# Reading an antibody interface on a DUF218 protein

The target is a DUF218 domain-containing protein from unclassified Bacteroidota, possibly just one domain of it: MLLFFSNNFVFDEFMRSWEMKMVNINGKNYDVGVLLGGGIVTYDKAFDRYIFRKNTDRLWQTIELYKTGIIKKMLISGGPGSLSYRNYNEADLIKKYLLRIGIDSADIIVDNKSDNTYQNAFYCAKIIKEVFPNGKYLLITSSYHMRRSNACFAKQGIVADLYPVDKYAGDVRNMNLEHIIVPNIITFSNWSLLFHEWIGYVVYLFSGYL

The starting binder is an antibody Fv: VH: EVQLQESGPSLVKPSQTLSLTCSVTGDSVDLGLNSWIRKFPGNKLEYMGYINQNGDIFYHPSLKSRISITRDTSKNQYYLQLNSVTTEDTATYYCARGYLFYWGQGTSVTVSS VL: DIVLTQSPATLSVTPGDSVSLSCRASQSINNYLHWYQQKSHESPRLLIKYANQLDSGIPSRFSGSGSGTDFTLSINSVETEDFGMYFCQQNKKNLKTFGGGTKLEIK

Co-folded model of the target and the binder:
């Protein structure tokens, strides 16, 4: 059991089957890129600075998509992860950061009401249908989270192209002998992430969220 | 089926405060962009400002010193206050919701002694 | 501020004619240009969104074109119910602005 869950090669095979494929966006543009929050940024009041967390690739990829003209506007949807820090909502904090780095406030739309992935889809769908009727949408989140997220958005009637970021396994196997054989403590943490998504998907399915 | 109904006085004296109410049905004021727009005599439209779904406010720069837009989610209403009005504030006032405006009926307001 | 200039100010036509209304922006607004119709004693009604997309329930005789700074609303075979005011509106910036309007009237 411990050797199984500490093995990177074994984990990568399970995660690879769960991660969704990157969409080719060359020559495409989108009316809105939907950035799903959760573990992206917190704020340190004592030093007046942003602390970027494990899912920060979501934010950096969204900024690049915007700066290169692939997405015209950003819809930032936060979640309950920022509630554990009491004085801010993560989506509002991401907006403040984007304004600080010079992004036009007219291009940033926020959903600061969501507490979970179902609510991300519910509130974002309302905004999308109102602001971007019949538009082209790009959904931006970590690759491990994309399957559950897209299913929630589809249930709300939003059909988007998928832009999974923050890959864990990817498409190419790492055949390095150390990777295949040597136990790794980080791999246990990665399994926790995958189990959370598997359980969350099943719970959401039975709750009618999908 | 969002429905918007403006209400308030049709006559206001100069230097007083104009107060208007927009009653929203079919959707919640904290789930959308809530705007005020006015149409002057001569068919000129002016965007006055908004309060959005997050409670963020934007005002027209020329009105910023005397305008206030607020909301009350328990009554599902949002409000316009325009201080120190002059005869130049005579217009038809509309509430409008959404980024692609869907307009209320409008209410005619005359500023006169 | 983004200034929208509509021309002509008035357009007198006979039902059945085809017409084009112009809206020019003082700077590029990509496709963030929308068209509204306001008939006498009515509130404005959205016709065209994002330069060229018909709003739900709008007759197909209406169409929009343009991008950047130059935009056109076209009405193919004007009907008697089409007379009234037409406004363009931009929402690229937080300060939304409107054109001065084009009055479509019967000749």
């Amino acid at each position: 059991m411990l050797l199984f869950f500490s093995n990177n090669f074994v984990f990568d095979e399970f995660m690879r089957s769960w991660e969704m494929k990157m969409v080719n966006i060359n020559g495409k543009n989108y009316d809105v890129g939907v950035l799903l929050g959760g573990g992206i940024v917190t704020y340190d009041k004592a030093f007046d600075r942003y602390i970027f967390r494990k899912n920060t690739d979501r934010l950096w990829q969204t900024i690049e998509l915007y700066k290169t003209g692939i997405i015209k506007k950003m819809l930032i949807s936060g979640g309950p992860g920022s509630l554990s820090y009491r004085n801010y909502n993560e989506a509002d904090l991401i907006k403040k950061y984007l304004l600080r780095i010079g992004i036009d406030s007219a291009d940033i739309i926020v959903d600061n009401k969501s507490d979970n992935t179902y609510q991300n889809a519910f509130y974002c769908a309302k905004i999308i249908k109102e602001v971007f009727p019949n538009g082209k949408y790009l959904l931006i989140t970590s690759s491990y989270h994309m399957r559950r997220s897209n299913a929630c958005f589809a249930k709300q009637g939003i059909v988007a192209d998928l832009y999974p970021v923050d890959k864990y396994a990817g498409d190419v196997r790492n055949m390095n002998l150390e990777h295949i054989i040597v136990p790794n403590i980080i791999t246990f943490s990665n399994w926790s992430l995958l189990f959370h998504e598997w359980i969350g998907y099943v719970v959401y399915l039975f709750s009618g969220y999908l | 089926e969002v429905q918007l109904q403006e209400s308030g006085p049709s006559l206001v004296k100069p230097s007083q405060t104009l107060s208007l109410t927009c009653s929203v049905t079919g959707d919640s004021v904290d789930l959308g962009l809530n705007s005020w727009i006015r149409k002057f005599p001569g068919n000129k439209l002016e965007y006055m400002g908004y309060i959005n779904q997050n409670g963020d406010i934007f005002y027209h720069p020329s009105l910023k010193s005397r305008i206030s837009i607020t909301r009350d989610t328990s009554k599902n209403q949002y409000y316009l206050q325009l201080n120190s009005v002059t005869t130049e504030d005579t217009a038809t006032y509309y509430c409008a919701r959404g980024y692609l405006f869907y307009w209320g009926q409008g209410t005619s307001v005359t500023v006169s002694s | 501020d983004i200034v929208l200039t509509q021309s002509p100010a008035t357009l007198s036509v006979t039902p059945g004619d085809s017409v084009s209304l112009s809206c020019r922006a003082s700077q590029s607004i990509n496709n963030y240009l929308h068209w509204y119709q306001q008939k006498s004693h009515e509130s404005p009604r959205l016709l065209i969104k994002y330069a060229n997309q018909l709003d739900s329930g709008i007759p197909s005789r209406f169409s929009g074109s343009g991008s950047g700074t130059d935009f056109t609303l076209s009405i193919n075979s004007v009907e008697t119910e089409d007379f009234g005011m037409y406004f363009c509106q931009q929402n690229k910036k937080n300060l939304k602005t409107f054109g001065g309007g084009t009055k479509l009237e019967i000749k």

HC and LC mark the binder's heavy and light chains, each numbered sequentially; residues without either tag belong to the target. Every structure and binding outcome here is computed, not measured.

The site spans a helix bearing Tyr123, Lys126, Ile127, Glu130 and Val131, a strand with Ile109 and Val110, and nearby loops. At the start, HC Asp27, HC Asp30, HC Asp56 and LC Lys93 form salt bridges with Lys126, Lys113, Lys95 and Asp104, respectively. Each mutant is compared with the reference, the best design so far.

## HC L31F

Does HC L31F, in CDR-H1, make predicted binding better or worse? Better, and it becomes the reference.

The leucine lies against Lys113, Tyr123 and Lys126. Phenylalanine keeps the latter two and trades Lys113 for Ile127, while HC Gln53 loses a backbone hydrogen bond to Lys113. The larger ring may suit this greasy stretch of helix, at least in the present pose.

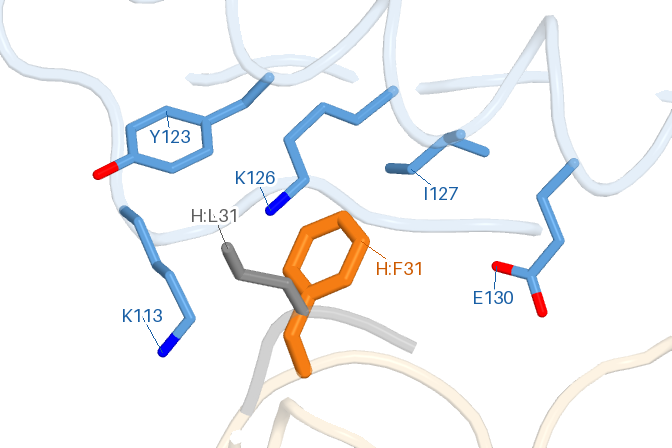
HC L31F beside Lys113, Tyr123, Lys126, Ile127 and Glu130, with the old side chain gray, the new one orange and target residues blue. In every panel, a dashed line is a polar contact in that particular model; only those that persist from model to model count as bonds in the text.

## HC L33F and HC Q53P

How do HC L33F and HC Q53P change engagement? They are predicted to strengthen it, and both carry forward.

In CDR-H1, HC Leu33 has no consistent partner, whereas phenylalanine reaches Glu130 and Val131. In CDR-H2, proline gives up the glutamine's hydrogen bond to the Val110 backbone and bonds to Lys113 through its own backbone. HC Phe31 slips off Lys126 and Ile127. Added packing and a stiffer loop could both help, but this mutant cannot separate them.

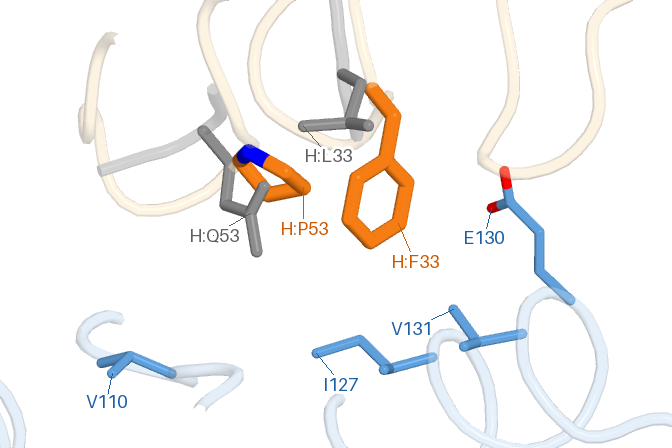
HC Q53P and HC L33F with Val110, Ile127, Glu130 and Val131.

## HC F33L and HC Y99I

Do HC F33L and HC Y99I improve affinity? No, predicted affinity drops sharply, so the reference stays.

Both aromatic residues rest on Glu130 and Val131, and HC Tyr99, in CDR-H3, also makes a backbone hydrogen bond to Glu130. The mutant cannot be placed reliably on the target. Removing two rings from one patch may leave too little packing, though their separate costs are unclear.

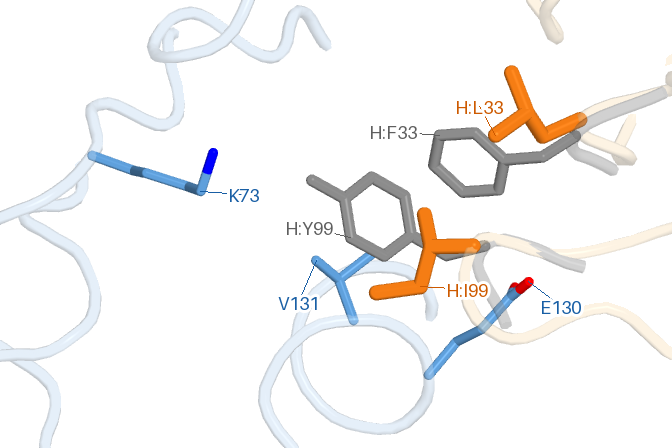
HC Y99I and HC F33L laid onto the earlier pose, with Lys73, Glu130 and Val131.

## HC F31L and LC N94T

Do HC F31L and LC N94T tighten or loosen the modelled complex? They loosen it greatly, and neither is kept.

In the reference, HC Phe31 contacts Lys113 and Tyr123, while LC Asn94, in CDR-L3, hydrogen-bonds to Ser105 and rests on Ala106. The mutant has no dependable pose, and either distant change could be responsible.

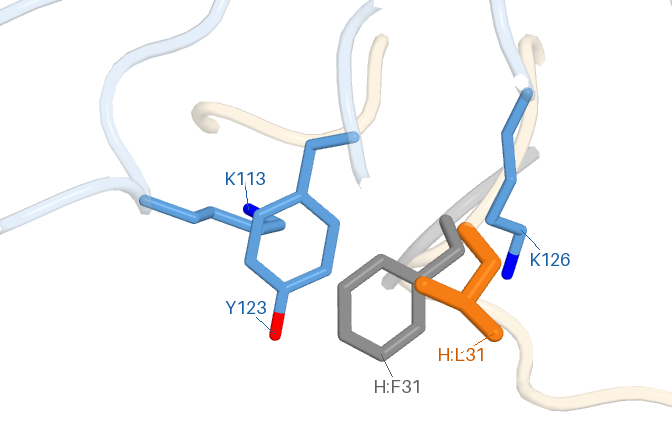
HC F31L laid onto the earlier pose, with Lys113, Tyr123 and Lys126.

## LC Y50F

Would LC Y50F be preferred for engaging the target? No, the reference is predicted to bind far better.

This CDR-L2 tyrosine hydrogen-bonds to the Val131 backbone and leans on Pro133. Phenylalanine lacks only the hydroxyl, yet no convincing pose emerges. That suggests the hydrogen bond helps locate the light chain at the end of the helix.

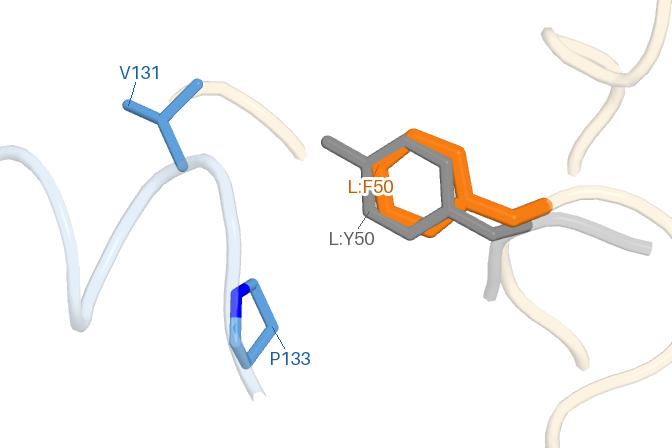
LC Y50F with Val131 and Pro133.

## HC F31L

Does HC F31L alone leave predicted binding better or worse? Neither; it looks about equal, and phenylalanine stays.

Leucine meets Lys113 and Tyr123 just as the ring does. The ring's early advantage apparently depends on its surroundings, since it no longer reaches Ile127. The result also casts suspicion on LC N94T in the earlier pair.

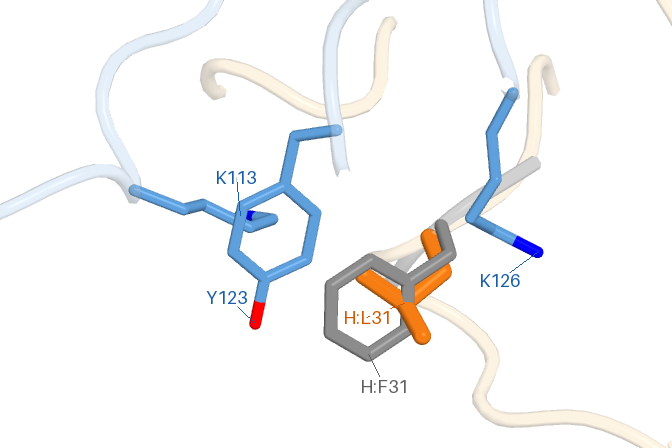
HC F31L with Lys113, Tyr123 and Lys126.

## HC D30Y

How does HC D30Y change engagement? Predicted engagement is essentially unchanged, so the reference stands.

This CDR-H1 aspartate now only grazes Lys113, its original salt-bridge partner. Tyrosine lies against that lysine, but covering a flexible side chain may be worth little.

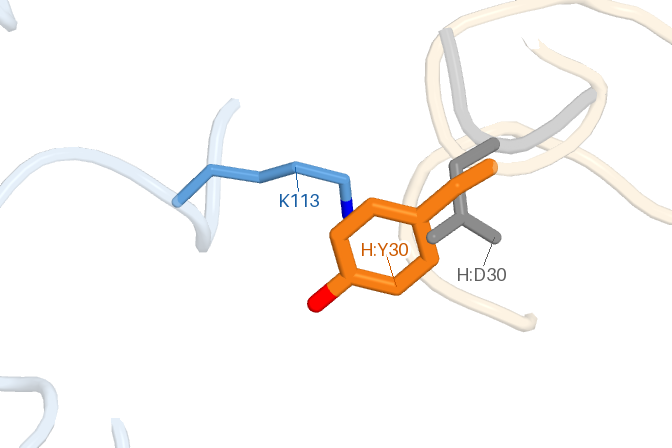
HC D30Y with Lys113.

## LC K49R

Does LC K49R improve affinity? No, predicted affinity falls steeply, and lysine stays.

This framework lysine rests on Pro133. Arginine instead forms a salt bridge with the target's Asp31, and the pose shifts. HC Phe33 loses its packing against Glu130, HC Pro53 loses its bond to Lys113, and HC Asp27 approaches the like-charged Glu130. The new ion pair seems to come at the expense of the wider fit.

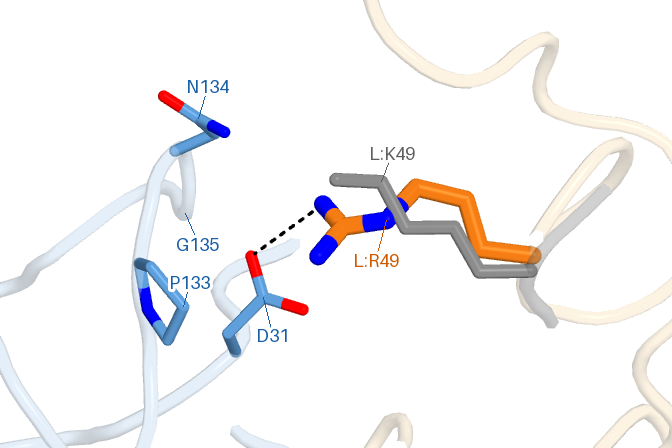
LC K49R with target residues Asp31, Pro133, Asn134 and Gly135, the old binder laid onto the new pose.

## LC N94T

Does LC N94T alone tighten or loosen the modelled complex? It loosens it severely and is set aside.

Asparagine engages Ser105 and Ala106; with threonine, the binder finds no reliable placement. Although also polar, threonine is shorter and branches near the backbone, so it probably cannot reproduce the hydrogen bond. This mutation is enough to account for the earlier loss alongside HC F31L.

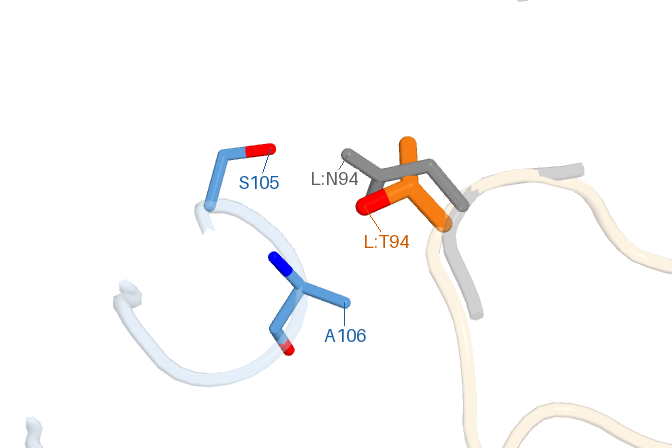
LC N94T laid onto the earlier pose, with Ser105 and Ala106.

## HC L100A

Would HC L100A be preferred over the reference? Yes, it is predicted to bind better and becomes the new reference.

Neither side chain at this CDR-H3 position holds a steady contact with the target. Elsewhere, HC Asp27 gains a salt bridge to Lys126, despite nearing Glu130, and HC Phe31 regains Lys126. Hydrogen bonds from HC Tyr99 to Glu130 and LC Gln53 to Asn134 disappear, as does LC Tyr50's contact with Pro133. A smaller residue may let the loops settle differently, but the contacts give no clear explanation.

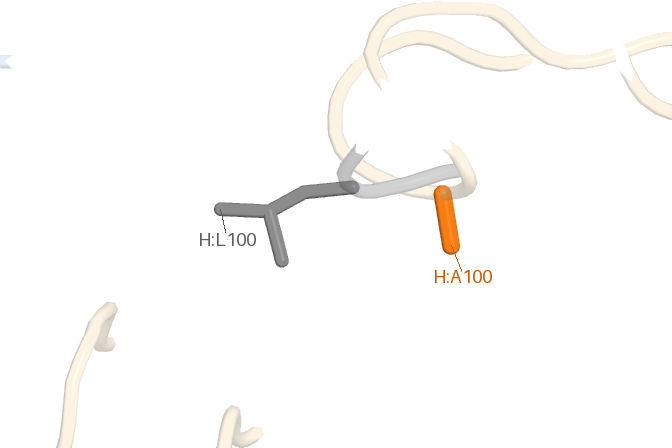
HC L100A, with no target residue close enough to draw.

## HC F33L

Does HC F33L alone make predicted binding better or worse? Worse, so phenylalanine stays.

The ring now spans Ile109, Ile127, Glu130 and Val131. Leucine keeps the latter two and the backbone hydrogen bond to Glu130, but misses both isoleucines. Bridging strand and helix seems to be the ring's contribution, and a new bond from HC Asn54 to Asp92 does not compensate.

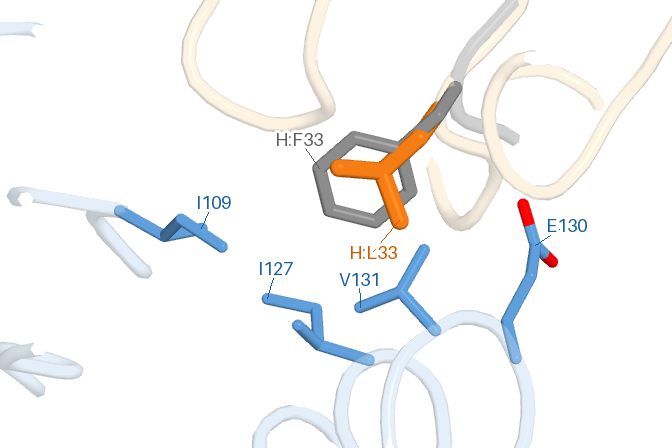
HC F33L with Ile109, Ile127, Glu130 and Val131.

## HC F33M and HC R97L

How do HC F33M and HC R97L change engagement? They are predicted to weaken it greatly, and both are dropped.

Methionine retains Val131 and the backbone bond to Glu130 but loses the ring's other packing. In CDR-H3, HC Arg97 lies along Glu130 and forms a salt bridge with it; uncharged leucine scarcely reaches it. HC Phe101 also leaves Val131. Lost packing and lost charge pairing may both contribute.

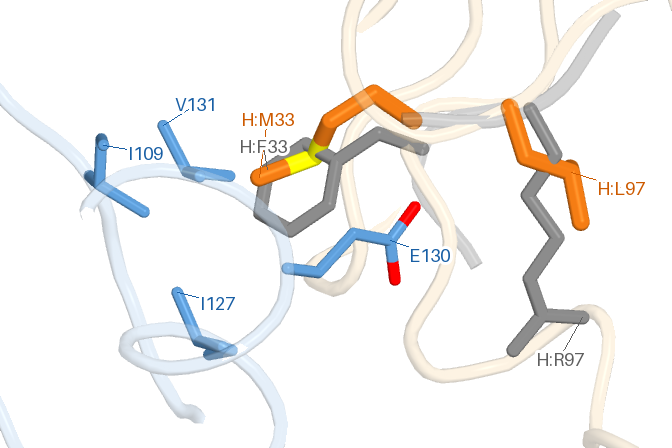
HC F33M and HC R97L with Ile109, Ile127, Glu130 and Val131.

## HC G98I

Does HC G98I improve affinity? No, predicted affinity is far lower, and glycine stays.

This CDR-H3 glycine hydrogen-bonds to Glu130 through its backbone, while isoleucine makes no lasting contact. HC Phe33 loses Ile127, and the HC Asp27 salt bridge to Lys126 goes, although HC Asp30 pairs with Lys113. A bulky side chain probably disturbs the loop's close approach to the helix.

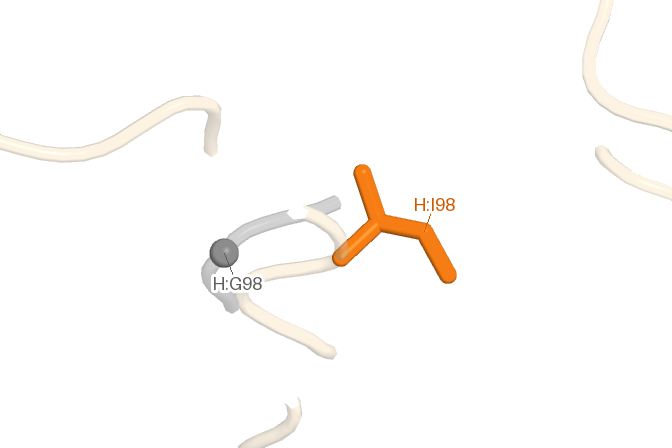
HC G98I, with the old binder laid onto the new pose and no target residue close enough to draw.

## LC N31R and LC Y32D

Do LC N31R and LC Y32D tighten or loosen the modelled complex? Neither; it is much the same, and the reference stays.

In CDR-L1, asparagine only brushes Lys72, and arginine finds no steady partner. Tyrosine rests on Lys73, which aspartate hardly reaches despite its opposite charge. LC Tyr50 gains packing on Val131. This edge appears tolerant, although opposing effects could be cancelling.

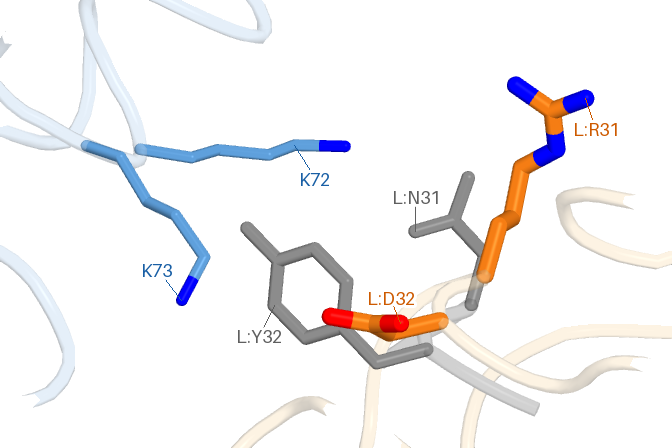
LC Y32D and LC N31R with Lys72 and Lys73.

## HC G98L

Would HC G98L be preferred for engaging the target? No, the reference is predicted to bind much better.

Leucine touches Glu130 but forfeits glycine's backbone hydrogen bond. HC Phe33 loses both its bond and its packing there, and HC Arg97 loses its packing too. As with isoleucine, added bulk seems to disrupt the arrangement around Glu130.

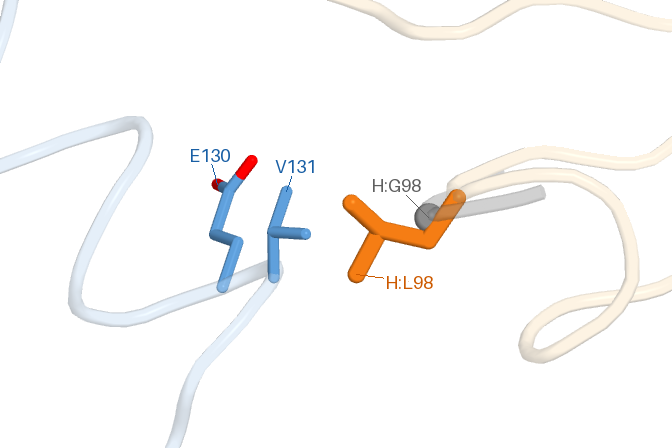
HC G98L with Glu130 and Val131.

## What this target wants

The best design carries HC L31F, L33F, Q53P and L100A, and is predicted to bind far better than the start, with a confidently modelled interface: VH: EVQLQESGPSLVKPSQTLSLTCSVTGDSVDFGFNSWIRKFPGNKLEYMGYINPNGDIFYHPSLKSRISITRDTSKNQYYLQLNSVTTEDTATYYCARGYAFYWGQGTSVTVSS VL: DIVLTQSPATLSVTPGDSVSLSCRASQSINNYLHWYQQKSHESPRLLIKYANQLDSGIPSRFSGSGSGTDFTLSINSVETEDFGMYFCQQNKKNLKTFGGGTKLEIK

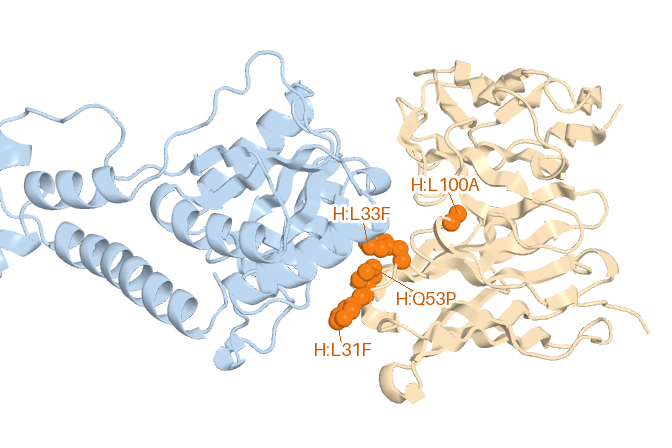
The whole final complex, with the target pale blue, the binder pale orange and side chains that differ from the start as orange spheres.

The predictions favor a close fit around Glu130 and Val131. That means phenylalanine at HC 33 to reach Ile109 and Ile127, and glycine at HC 98 for its backbone bond. They also support keeping the charged HC Arg97 and aromatic HC Tyr99, though each changes only in a paired mutant. Alanine is favored over leucine at HC 100, apparently indirectly.

On the light chain, the models favor the hydroxyl of LC Tyr50, the amide of LC Asn94 and lysine at LC 49. HC 31 accepts either hydrophobic residue tried, while HC 30, LC 31 and LC 32 look forgiving. HC Pro53 and the salt bridges to Lys126, Lys95 and Asp104 remain, but their individual worth is untested.

The predictions argue against bulk at HC 98, less reach at HC 33, and assuming that a conservative swap is safe: LC Y50F, K49R and N94T each carry a large computed cost.